We start with a nanobody that rests all three of its binding loops on a Sel1 repeat family protein from Acinetobacter.

Here is the target: MEQDYVKGTEYLKKAAEMKWPDAMYDLAVSYERGVYVSKNQKKAFLLYLQSALRGSSEAVYEVSRCYYFGIGTRKNKVLGAIWYDRAEELGCVRNDD

And here is our starting design: QVQLQESGGGLVQAGGSLRLSCAASGNIYDYPEMGWYRQAPGKEREFVASIDFIGRTKYADSVKGRFTISRDNAKNTVYLQMNSLKPEDTAVYYCAVVERRPGGGRFRYEYWGQGTQVTVSS

Numbering runs sequentially along each chain, without an antibody scheme. In CDR2, binder F53 and I54 settle against aromatic side chains on the target's helices, while binder R56 pairs with target D85 and E88. CDR1 touches target F69 and R94, and CDR3 stretches from target Y25 to the loop around C92.

All structures and outcomes here are computed, and none has been measured. Each step makes a replacement in the best design so far, which we call the reference.

## Step 1: G103→L

Our model suggests that G103→L, in CDR3, hinders recognition of the target. The glycine backbone hydrogen-bonds to target Y25, whereas the leucine variant has no reliable pose. Perhaps the loop needs glycine's flexibility or small size.

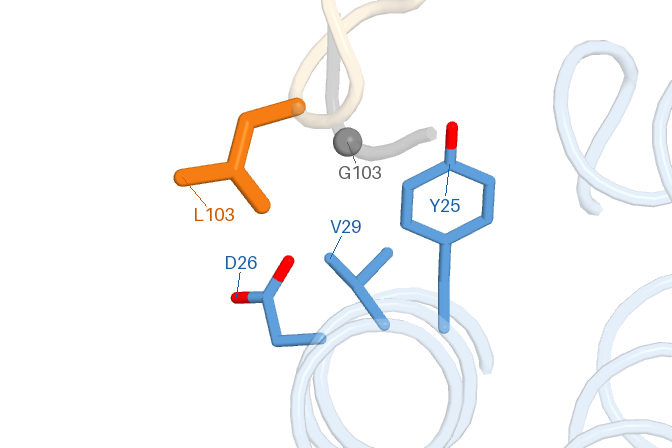
G103→L near target Y25, D26 and V29, with the old residue gray, the new orange and the target blue. Only one of the repeated predictions is pictured each time, with dashes for its possible hydrogen bonds; the text counts only contacts that most of the models share.

## Step 2: Y29→I

Y29→I, in CDR1, is predicted to yield a looser binder. Tyrosine lies across target R65, F69 and I71, but isoleucine reaches only F69. Binder E110 gains a salt bridge to target R94, apparently too little to make up for the broad ring.

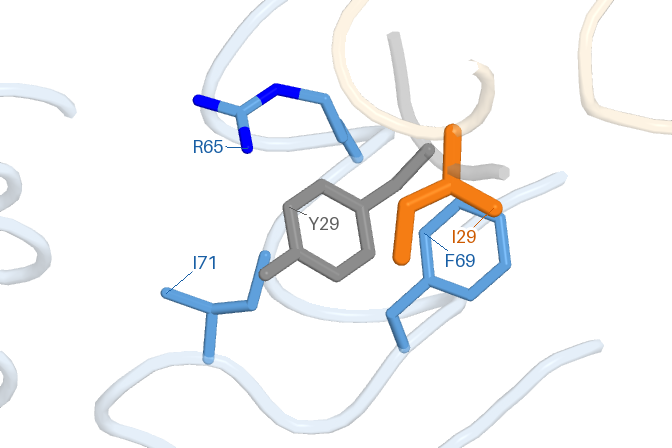
Y29→I with target R65, F69 and I71.

## Step 3: E33→K

In predicted binding, E33→K makes the nanobody inferior to the reference. This CDR1 glutamate forms a salt bridge with target R94. The variant cannot be placed confidently, but lysine would presumably turn that attraction into repulsion.

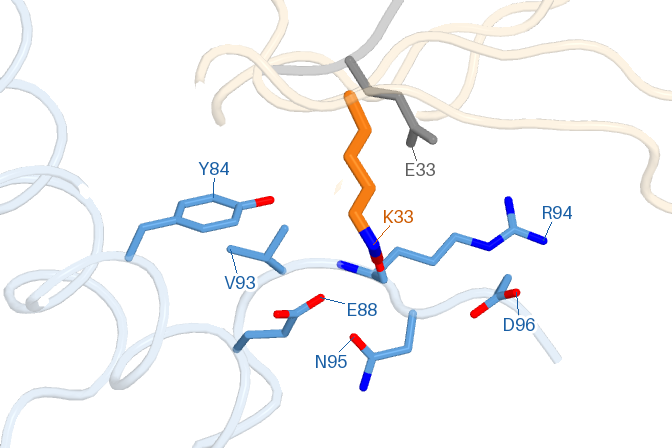
E33→K with target Y84, E88 and R94.

## Step 4: R106→P

If R106→P is tested, we expect it to come out behind the reference. This CDR3 arginine only grazes target E58 and C92, and the variant's pose is uncertain, so contacts explain little. Proline may restrict the loop's shape.

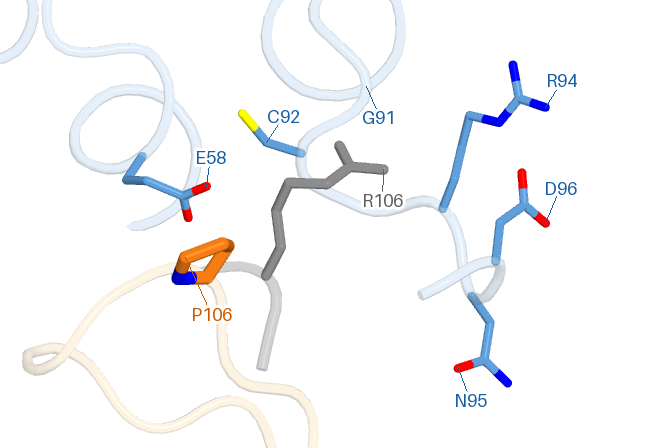
R106→P with target E58, G91 and C92.

## Step 5: F53→D

Our model suggests that F53→D, in CDR2, severely hinders recognition. Phenylalanine nestles among target Y61, R65, Y68, F69 and Y84, and its backbone hydrogen-bonds to Y68. No convincing pose emerges with aspartate, which is probably too small and too costly to strip of water for this aromatic pocket.

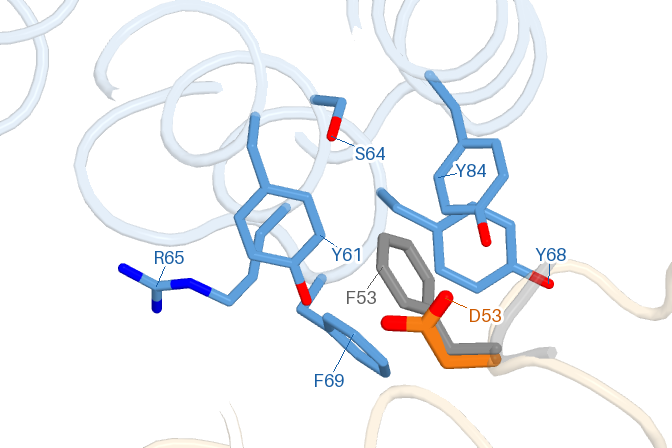
F53→D, laid onto the earlier pose, with target Y61, Y68, F69 and Y84.

## Step 6: F53→Y

F53→Y yields a binder computed to be about equivalent to the reference. Tyrosine keeps the aromatic contacts and adds hydrogen bonds to target S64 and the R65 backbone. These may merely repay the cost of burying a hydroxyl. We keep phenylalanine.

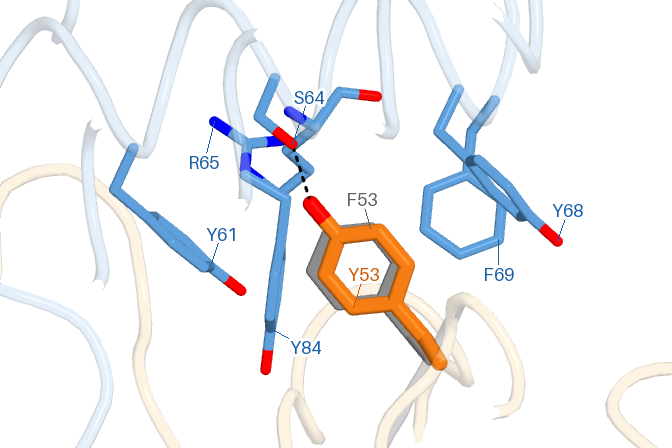
F53→Y with target Y61, S64, R65 and Y68.

## Step 7: D30→Y

For predicted binding, D30→Y makes the design superior to the reference. The CDR1 aspartate has no lasting contact, and tyrosine just brushes target R65, so the contacts do not explain the gain. We carry Y30 forward.

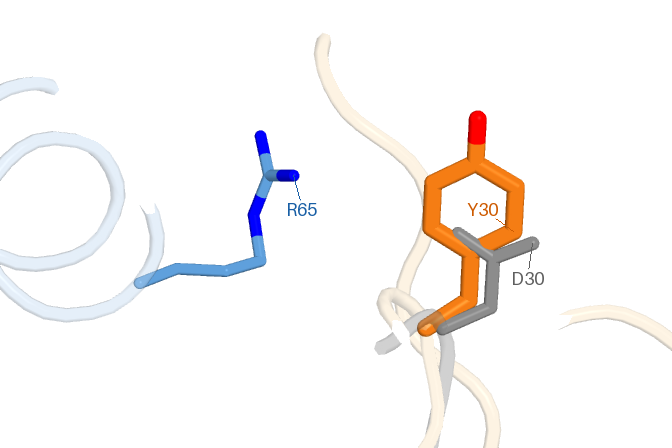
D30→Y with target R65.

## Step 8: R56→M

Put to the test, R56→M is expected to fall far behind the new reference. This CDR2 arginine leans on target Y84 and forms salt bridges with D85 and E88. Methionine offers length without charge, and its pose is unresolved, suggesting that the charge pairing matters.

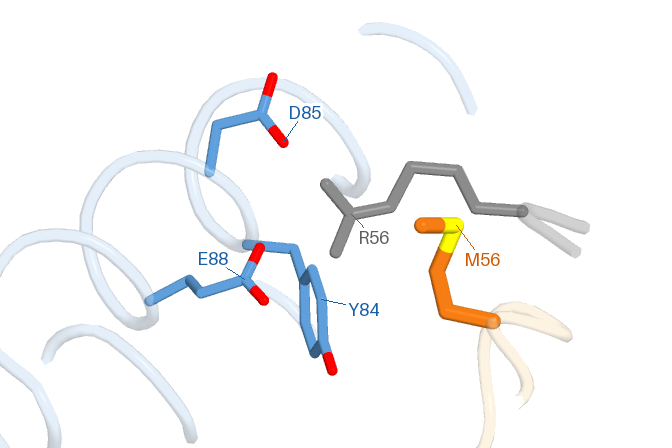
R56→M with target Y84, D85 and E88.

## Step 9: R100→E

The model indicates that R100→E, in CDR3, greatly impairs recognition. In the reference, arginine pairs with target E58, rests on Y61 and hydrogen-bonds to the C92 backbone. We get no trustworthy pose for glutamate, which cannot donate that bond and would probably repel E58.

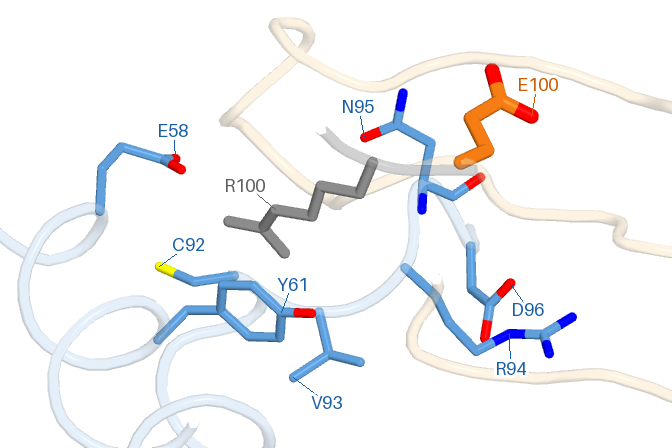
R100→E, laid onto the earlier pose, with target E58, Y61 and C92.

## Step 10: R100→F

R100→F yields a much looser binder in the prediction. The pose shifts, the links to target E58 and C92 disappear, and the new ring contacts the pocket residues that surround binder F53 in the reference. F53 loses target Y61, and binder D52 loses target Y84. The two phenylalanines may be competing for one site.

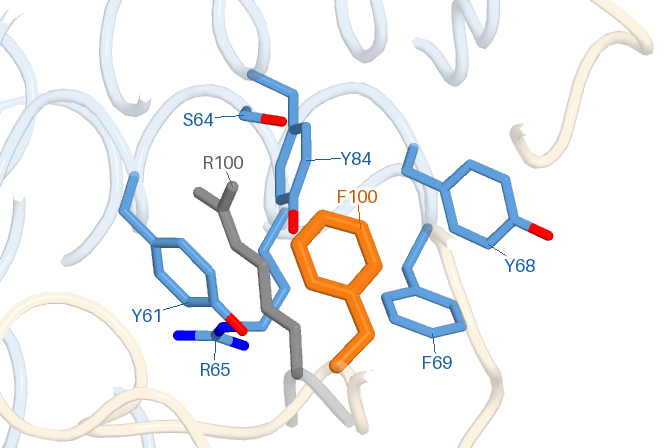
R100→F, with the old binder laid onto the new pose, near target Y61, Y68, F69 and Y84.

## Step 11: D52→V

In modelled binding, D52→V lifts the nanobody above the reference. This CDR2 aspartate both touches and hydrogen-bonds to target Y84. Valine keeps only the packing, while binder R108 gains a bond to the target's V93 backbone. A nonpolar neighbour may suit the tyrosine ring better than a charge does. V52 joins Y30 in the reference.

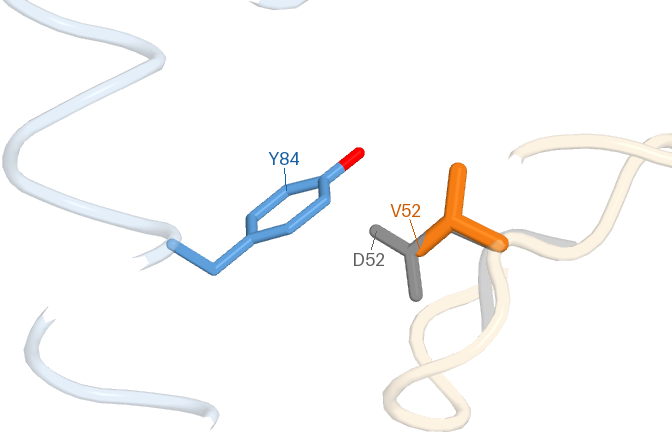
D52→V with target Y84.

## Step 12: I54→V

If we test I54→V, we expect it to finish about level with the reference. Both CDR2 side chains touch target Y68, A81 and Y84, so the extra carbon seems dispensable. Isoleucine stays.

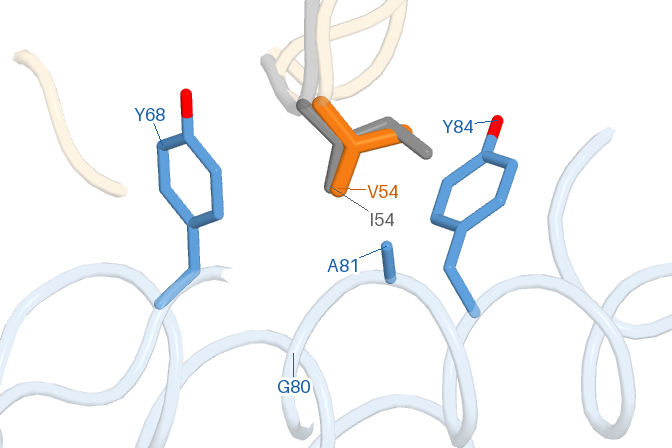
I54→V with target Y68, G80, A81 and Y84.

## Step 13: V52→S

Our model suggests that V52→S weakens recognition. Serine still touches target Y84, but the nanobody shifts. Binder Y29 loses target F69 and I71, and binder F53 loses its backbone bond to target Y68, although binder Y31 picks up F69. Since valine outperforms both aspartate and serine, nonpolar bulk here may help seat CDR2.

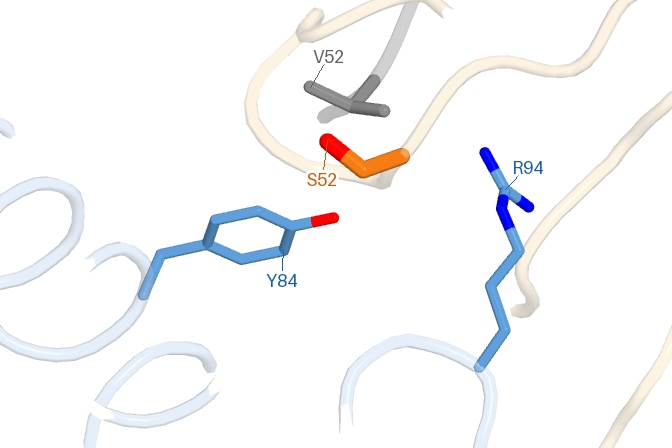
V52→S with target Y84 and R94.

## Step 14: P32→D

P32→D, in CDR1, gives a binder predicted to roughly match the reference. Proline makes only glancing contact with target Y61, while aspartate sits against Y61 and Y84 and hydrogen-bonds to the latter. Binder R56 also gains a salt bridge to target E88. The cost of burying a charge may cancel these additions, and we retain proline.

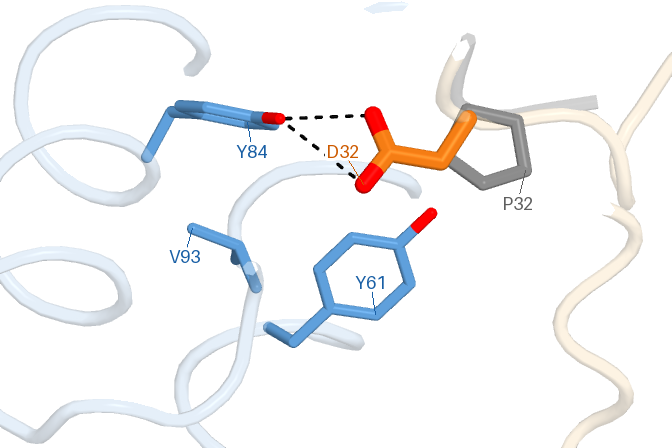
P32→D with target Y61, Y84 and V93.

## Step 15: P102→Q

In computed binding, P102→Q leaves the design far inferior to the reference. The CDR3 proline rests on target V29, whereas glutamine only skims target Y25 and E58. The pose moves, gaining a salt bridge to target E88 but losing packing on A81 and hydrogen bonds to Y68 and V93. Proline's rigidity plausibly helps hold the wider interface in register.

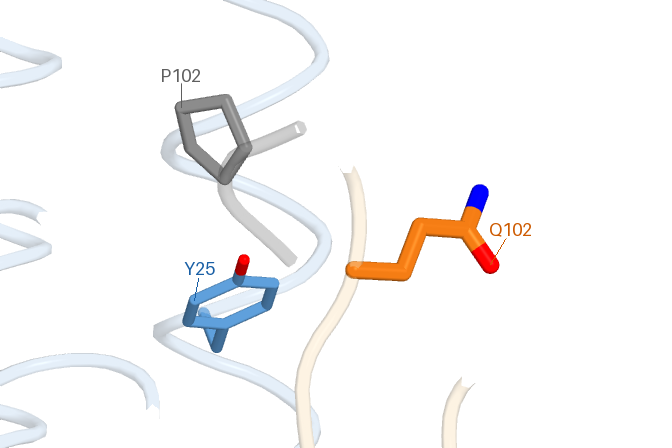
P102→Q, with the old binder laid onto the new pose, near target Y25.

## Step 16: R108→Y

If tested, R108→Y is expected to come out ahead of the reference. This CDR3 arginine touches target V93 and R94 and bonds to their backbones, but brings its positive charge close to that of R94. Tyrosine keeps the packing and backbone bond with R94. Binder V98 and E110 now touch R94 too, with E110 forming a salt bridge. Removing the repulsion probably helps, and we carry Y108 forward.

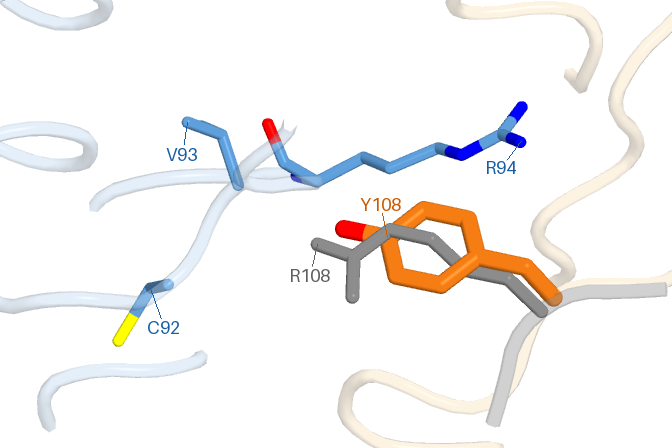
R108→Y with target C92, V93 and R94.

## Step 17: Y31→I

Our model suggests that Y31→I strongly hinders recognition. Neither CDR1 residue holds a steady contact with the target, yet the neighbours rearrange. Binder Y29 trades target F69 and I71 for target R33, binder Y30 engages target E62 and R65, and binder F53 loses its backbone bond to target Y68. Y31 may support the loop's shape, and it stays.

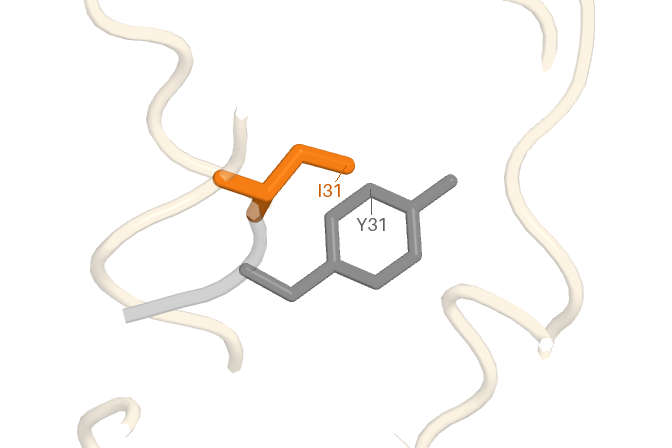
Y31→I, with no target residue close enough to draw.

## What the target wants

The best design carries D30→Y + D52→V + R108→Y. Its modelled interface is confident, and it is predicted to bind far better than the start.

Here is its sequence: QVQLQESGGGLVQAGGSLRLSCAASGNIYYYPEMGWYRQAPGKEREFVASIVFIGRTKYADSVKGRFTISRDNAKNTVYLQMNSLKPEDTAVYYCAVVERRPGGGRFYYEYWGQGTQVTVSS

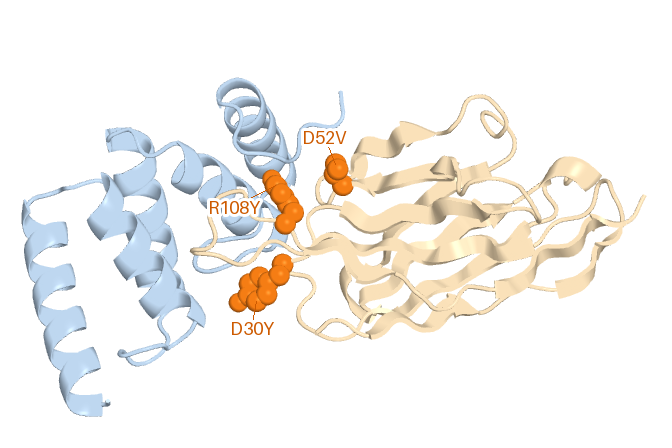
The final complex, with the target pale blue, the binder pale orange and the changed side chains as orange spheres.

The predictions favor an aromatic ring at binder position 53, either phenylalanine or tyrosine, among target Y61, Y68, F69 and Y84. Branched nonpolar side chains suit its flanks: valine at 52, and isoleucine or valine at 54. Tyrosine at binder position 29 extends the packing to target F69 and I71.

Around that core, they favor complementary charges, with binder R56 facing target D85 and binder R100 near target E58 and the C92 backbone. Target R94 is best served by binder E33 and E110, alongside a neutral tyrosine at 108. They also favor binder Y30, Y31, P102, G103 and R106, some perhaps for loop shape more than direct contact.

They argue against reversing or removing the paired charges, putting an acid in the aromatic pocket, adding a rival ring at binder position 100, or crowding target R94 with positive charge. Extra hydrogen bonds alone do not ensure better predicted binding.